# Side-chain replacements in a minibinder for FliJ

The target was the flagellar FliJ protein from Aeoliella.

Target sequence: MSTYRSEFEALHKLRTRARDAHLARVADALRADTALSEQLTALDVQAQESRQMQLRARGKTIDPRIIMDLERYELVLKTQAASIHQQQQAVREELQKRRQQLAEAEQQVRVIEKLDDRRRERFEQEQARIEQRTMDEIATQQFLRRQSEDTRAAHS

Starting binder sequence: MNEKLKKQFEQVQTLLMAYLVNKNLAKIFKEIGDKEAYKHYRKKEKAYRPLFEKAERKFLKDLFSA

Predicted complex (target, then binder):
């Protein structure tokens, strides 16, 4: 009586832990992208408020220096938004790299599982062949014993 | 504004953007707890800061001497 013992158990655990580490790295990049989107939304709110102040100022014949300050602030906000978009591009490029690494780690886990499945199937096929040969030997010995007994009974 | 000063200003803007981009990304990844990404962007932030400051000083010196 034999049971299959996997020789790949330690390697499977190692590669599964590596896959899980890459999954965590993908999640971190997604969280960074979300944080940048929140910063961009906050800048959009500030830009909308600045535009409302500019509309009120133009309607009241306001000091030209105040108008110039409001326009400069809008330029600062637009520059900050461009910086956030550049940061999102960098994070999304990193996310693509981390997703590729995860896909490769997942493939390495699948390869080990497939090799283990094939060894299990070969082990089970060999055990079935051994059991069939043993049963055939038992049946042959029983046939020969019965044949010998019948011969003795016929002379009696 | 002469051509030399325009190119100097563009270099200052480029270096300032690089410094601020890496500074903010380092802050974000520190808050997330991604130490590898934090160290990567922090190293870049530290590298760009003196380059920006040097370019800024050179531009302002040349601007006020013209």
């Amino acid at each position: 009586m034999s049971t299959y013992r996997s020789e790949f158990e330690a390697l499977h655990k190692l590669r599964t832990r590596a896959r899980d580490a890459h999954l965590a790295r993908v999640a971190d990049a997604l969280r960074a992208d979300t944080a940048l989107s929140e910063q961009l939304t906050a800048l959009d709110v500030q830009a909308q408020e600045s535009r409302q102040m500019q509309l009120r100022a133009r309607g009241k014949t306001i000091d030209p220096r105040i108008i110039m300050d409001l326009e400069r602030y809008e330029l600062v906000l637009k520059t900050q938004a461009a910086s956030i978009h550049q940061q999102q591009q960098a994070v999304r490029e990193e996310l693509q790299k981390r997703r590729q690494q995860l896909a490769e780690a997942e493939q390495q886990v699948r390869v080990i599982e497939k090799l283990d499945d094939r060894r299990r199937e070969r082990f089970e096929q060999e055990q079935a062949r051994i059991e069939q040969r043993t049963m055939d030997e038992i049946a042959t010995q029983q046939f020969l014993r019965r044949q010998s007994e019948d011969t003795r009974a016929a002379h009696s | 504004m002469n051509e030399k000063l325009k190119k100097q200003f563009e270099q200052v803007q480029t270096l300032l953007m690089a410094y601020l981009v890496n500074k903010n990304l380092a802050k974000i990844f520190k808050e997330i707890g991604d130490k590898e990404a934090y160290k990567h962007y922090r190293k870049k932030e530290k590298a760009y800061r003196p380059l920006f400051e040097k370019a800024e000083r050179k531009f302002l010196k040349d601007l006020f001497s013209a």

All structures and binding outcomes described here were computed rather than measured.

## The charged edge and the middle of the first helix

The first variant carried His40Lys, in the binder's second helix, where histidine had made no stable contact with the target. The predicted effect was positive, and the variant became the working design. Lys40 formed a salt bridge with target Glu94, probably because its long, positively charged side chain could reach a carboxylate that histidine had left unpaired.

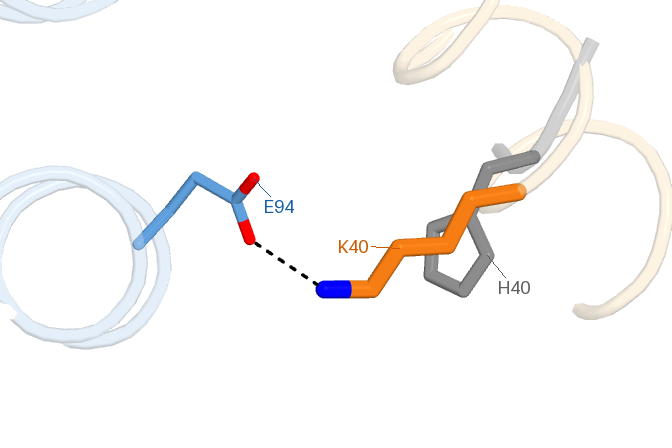
His40Lys beside target Glu94, with the old side chain in gray, the new one in orange and the target residue in blue. These views use one predicted model apiece and draw its polar contacts as dashes; the description keeps to bonds found in a majority of the models.

Leu25Ala + Ala37Glu changed a first-helix leucine that rested against target Gln87 and a second-helix alanine that grazed target Arg98. The pair was expected to reduce affinity greatly and was discarded. No reliable binding arrangement emerged. Loss of the leucine's bulk was a plausible cause, but its effect could not be separated from that of the added charge.

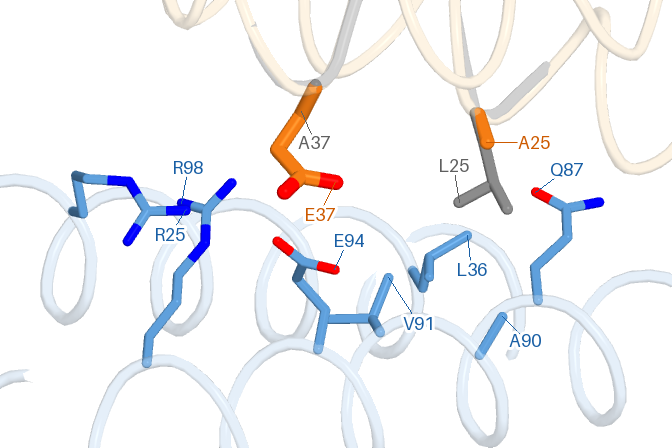
Leu25Ala + Ala37Glu superimposed on the earlier pose, near target Leu36, Gln87, Glu94 and Arg98.

Leu25Met replaced the same leucine, beside target Gln87, on its own. The predicted effect was strongly negative, so Leu25 stayed. The binder could not be placed with confidence even though methionine is also hydrophobic, which suggested that the site depended on leucine's branched shape.

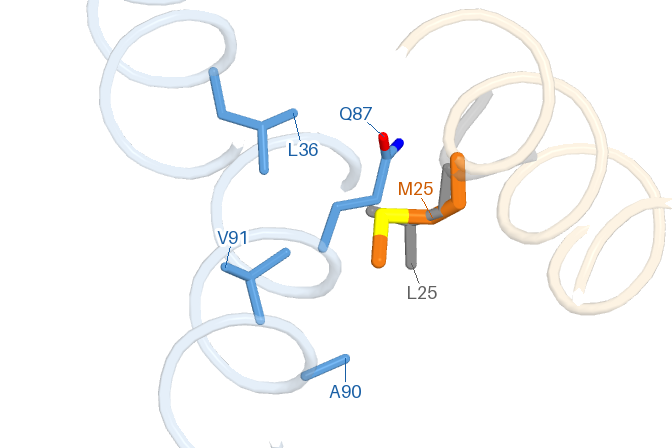
Leu25Met among target Leu36, Gln87, Ala90 and Val91.

## Around the loop

Ile32Val shortened a side chain near the end of the first helix that touched target Asp28, Arg31 and Ala32. Predicted affinity was essentially unchanged, and the working design kept isoleucine. Val32 still met target Asp28 and Arg31, which apparently sufficed, although it lost Ala32 and binder Met17 lost its contact with target Gln86.

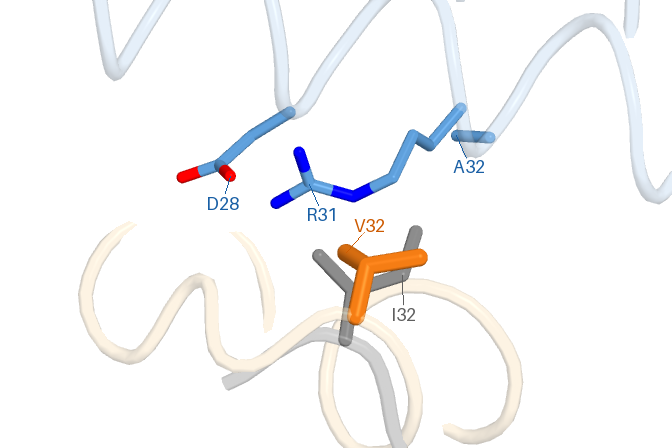
Ile32Val beside target Asp28, Arg31 and Ala32.

Asp34Phe replaced a loop residue that formed a salt bridge with target Arg98 while lying against the like-charged target Asp28. Modelled affinity fell sharply, and Asp34 was retained. The variant had no dependable pose. The salt bridge may have been worth more than relief from the repulsion, or the loop may have accommodated an aromatic ring poorly.

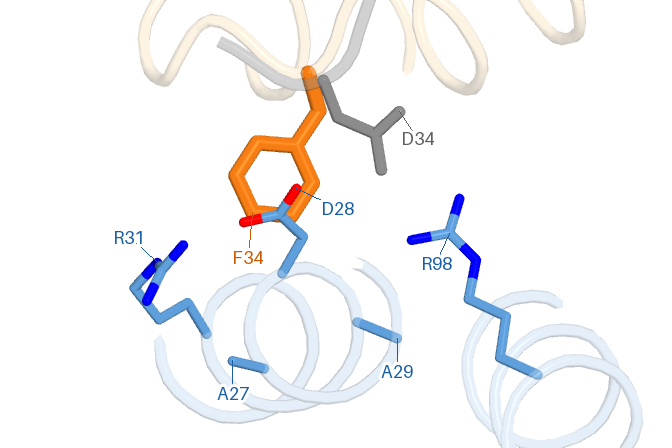
Asp34Phe overlaid on the earlier pose, near target Asp28, Arg31 and Arg98.

## Along the two helices

In Met17Phe, the original first-helix methionine lay against target Ser83 and Gln86. The replacement was expected to reduce affinity and was not kept. Phe17 touched the same two residues, so the contacts did not explain the loss; a flexible chain may have fitted this polar surface better than a rigid ring.

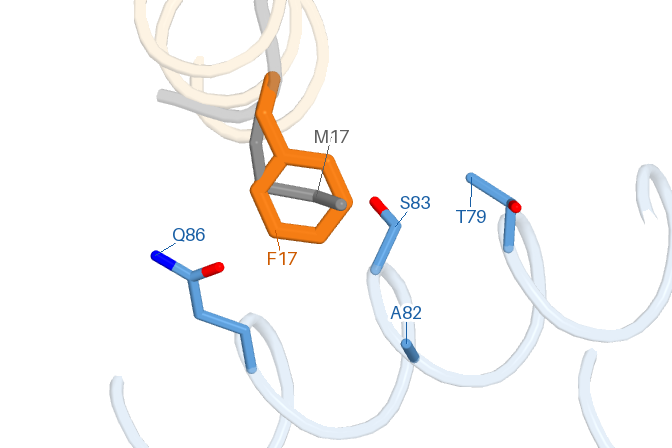
Met17Phe with target Thr79, Ala82, Ser83 and Gln86.

Glu36Tyr + Lys40Asn altered two second-helix residues that formed salt bridges with target Arg25 and Glu94, respectively. The predicted effect was negative, and both charged residues stayed. Neither neutral side chain made a lasting target contact. Lost charge pairing was the likely cause, although the share of each replacement was unknown.

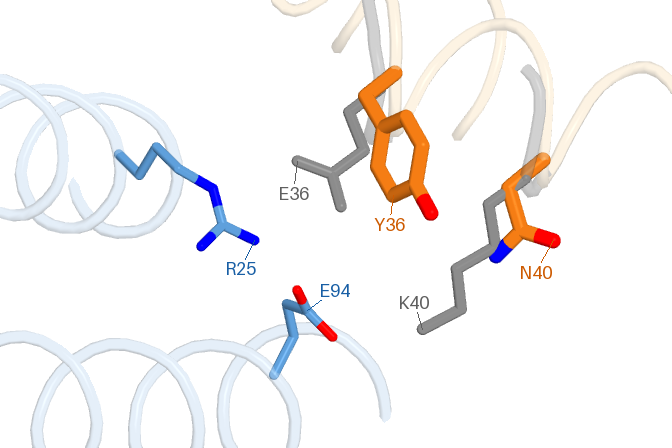
Glu36Tyr + Lys40Asn with target Arg25 and Glu94.

Val21His changed a first-helix residue in contact with target Gln87. The predicted effect was neutral, and valine remained. His21 preserved that contact, while binder Met17 lost target Gln86. Position 21 thus seemed able to accept a larger, more polar side chain.

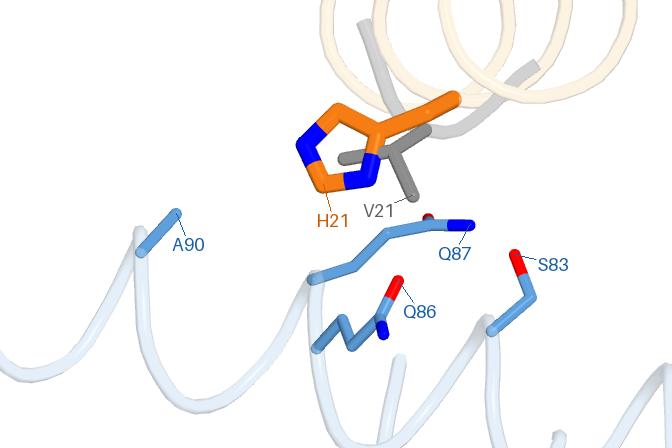
Val21His near target Ser83, Gln86, Gln87 and Ala90.

One turn along, Asn24His replaced an amide that hydrogen-bonded to target Gln39 and Gln87 and also leaned on the latter. Affinity was predicted to decrease, so the variant was set aside. His24 kept both interactions with Gln87 but lacked the bond to Gln39. The compact amide probably fitted between the two glutamines more readily than a ring did.

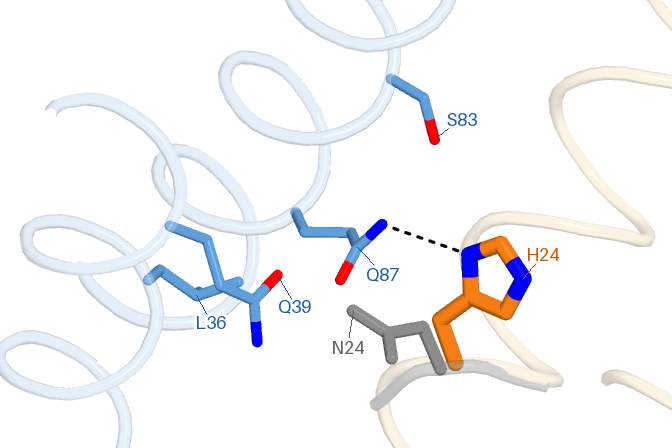
Asn24His with target Leu36, Gln39, Ser83 and Gln87.

Ile32Gly removed the side chain that lay across target Asp28, Arg31 and Ala32. This had a negative predicted effect and was not adopted. Glycine made no persistent target contact. Taken with the valine variant, the result suggested that the position needed some nonpolar bulk, though glycine may also have loosened the helix.

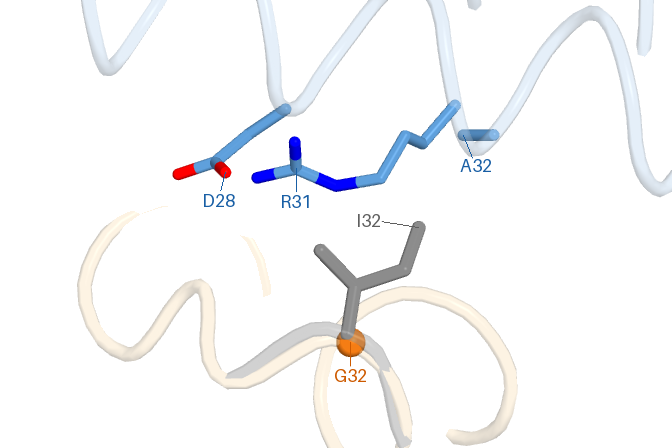
Ile32Gly opposite target Asp28, Arg31 and Ala32.

Leu20Thr + Tyr41Trp combined a first-helix position with no regular target partner and a second-helix tyrosine that brushed target Ala90 and Glu94. The pair was expected to enhance affinity, and both replacements joined Lys40 in the working design. Thr20 likewise found no partner, and Trp41 only skimmed Ala90. The contacts therefore offered no clear explanation, and neither replacement could be credited alone.

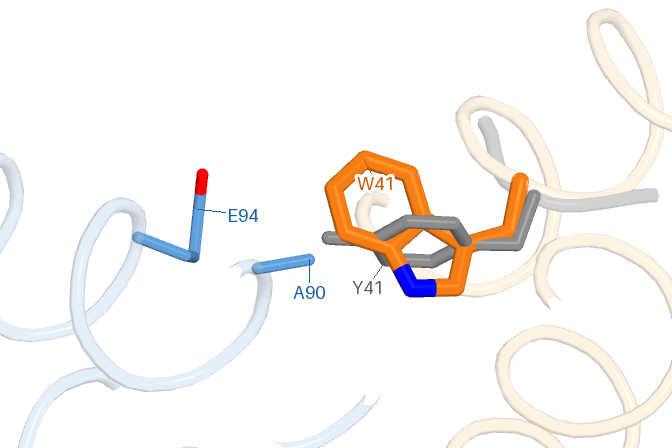
Tyr41Trp beside target Ala90 and Glu94.

Leu25His + Ile32Leu changed two first-helix residues, one touching target Gln87 and the other target Asp28, Arg31 and Ala32. A large loss of affinity was predicted, and the variant was dropped. Its placement on the target was uncertain. The result agreed with a need for leucine at binder position 25, but Leu32 might also have contributed.

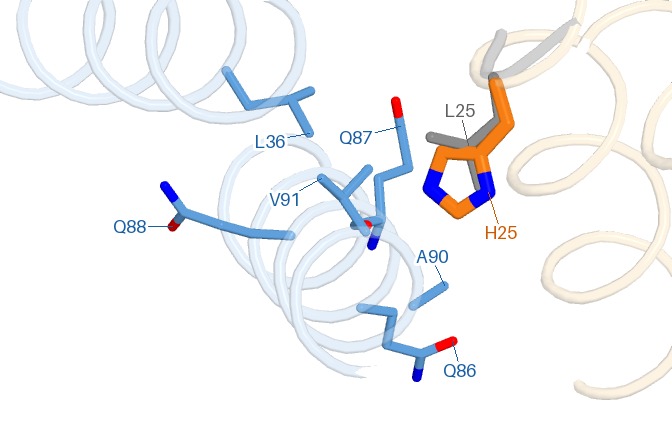
Leu25His superimposed on the earlier pose, near target Leu36, Gln87, Ala90 and Val91.

In Phe29Tyr + Glu36His, the original first-helix phenylalanine sat against target Ala32 and Val91, and the glutamate paired with target Arg25. The predicted effect was strongly negative, and neither replacement was kept. No well-defined complex was obtained. A hydroxyl group in a nonpolar site, the loss of a salt bridge, or both could have been responsible.

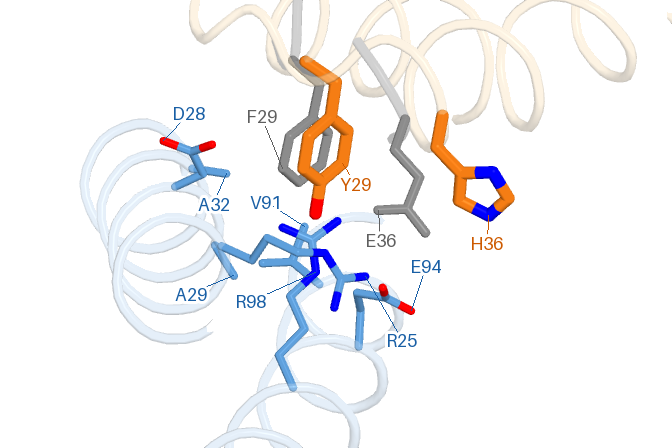
Phe29Tyr + Glu36His with target residues including Arg25, Ala32 and Val91.

Asn24Trp replaced an asparagine that, in the current working design, made only slight contact with target Gln87. It was expected to reduce affinity substantially, and Asn24 stayed. The variant could not be positioned reliably. As with histidine, a ring was disfavored here, possibly for lack of room.

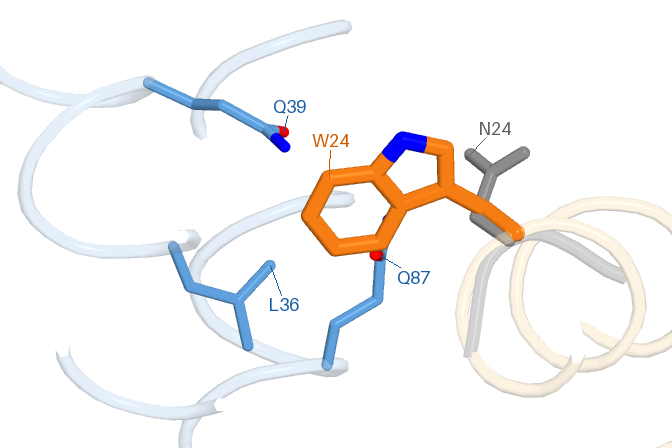
Asn24Trp overlaid on the earlier pose, with target Leu36, Gln39 and Gln87.

## The patch at target Ala32 and Leu36

Ile28Asn put a polar amide in place of a first-helix side chain that packed against target Ala32 and Leu36. Predicted affinity dropped steeply, and the variant was rejected. The binder adopted a different pose, with Asn28 against target Ile66. The original site presumably needed a hydrophobic partner for its two nonpolar residues.

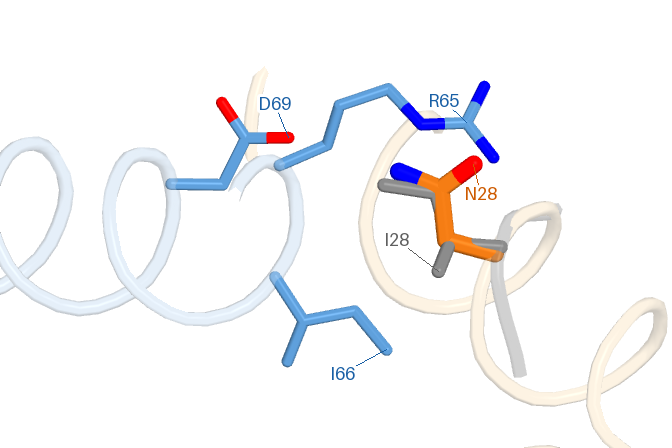
Ile28Asn with the earlier binder superimposed on the new pose, near target Arg65, Ile66 and Asp69.

Ile28Leu exchanged the same isoleucine, on target Ala32 and Leu36, for its isomer. The predicted effect was strongly positive, and Leu28 entered the working design. It touched the same two residues, and the only addition elsewhere was a like-charge approach of binder Lys40 to target Lys97, so the contacts did not account for the gain. Leucine branches farther from the backbone and favors helices more than isoleucine does, and either property may have helped.

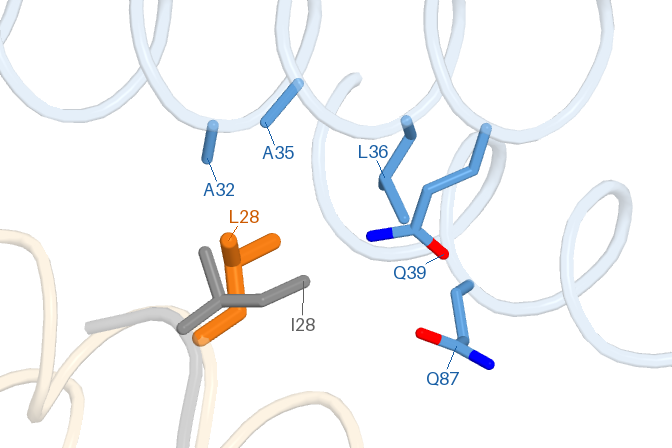
Ile28Leu with target Ala32, Ala35, Leu36, Gln39 and Gln87.

## The far part of the second helix

Phe52Asn + Ser65Ala changed two second-helix residues that had no sustained contact with the target. Predicted affinity stayed about the same, and the pair was not carried forward. Neither new residue engaged the target, which probably explained the tolerance.

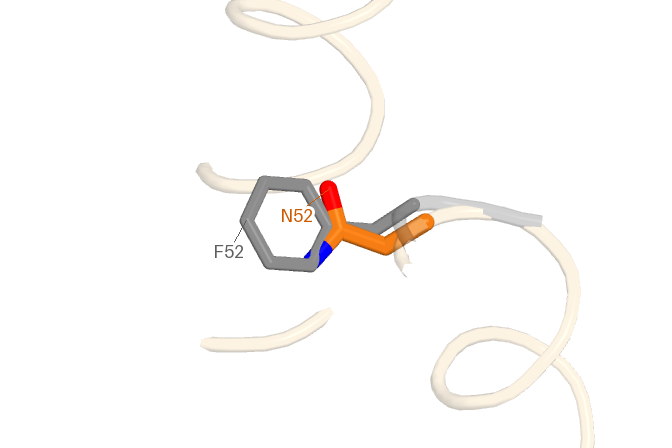
Phe52Asn, with no target residue near enough to be shown.

## The interface as a whole

The best design carried Leu20Thr + Ile28Leu + His40Lys + Tyr41Trp. Its interface was modelled with confidence, and it was expected to bind far better than the starting design.

Final binder sequence: MNEKLKKQFEQVQTLLMAYTVNKNLAKLFKEIGDKEAYKKWRKKEKAYRPLFEKAERKFLKDLFSA

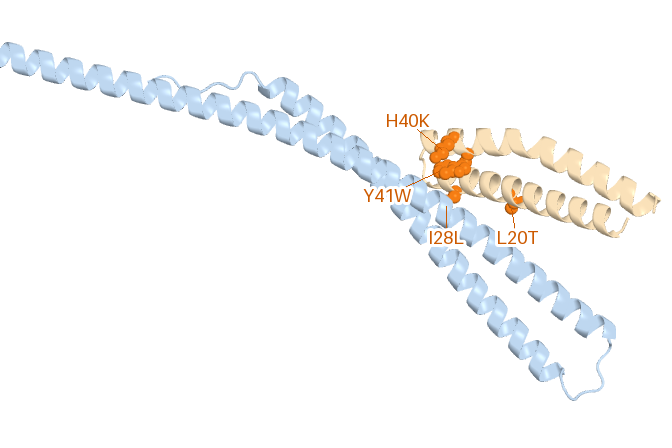
The final complex, with the target in pale blue, the binder in pale orange and the side chains that differ from the start as orange spheres.

The predictions favored a closely fitted hydrophobic face on the binder's first helix: Leu25 against target Gln87, Leu28 against target Ala32 and Leu36, and Phe29 against target Ala32 and Val91. Shape appeared to matter, since leucine was much preferred to methionine at position 25 and to isoleucine at position 28. Around this center, the binder did best with isoleucine or valine at 32, a small amide at 24 and flexible methionine at 17, while 21 accepted valine or histidine.

The favored design also paired binder Asp34, Glu36 and Lys40 with target Arg98, Arg25 and Glu94, respectively. Binder Trp41 rested on target Ala90, although its benefit was seen only together with Thr20. The predictions argued against rings at binder positions 17, 24 and 34, a polar residue at 28, glycine at 32, and variants that gave up Leu25 or the salt bridges.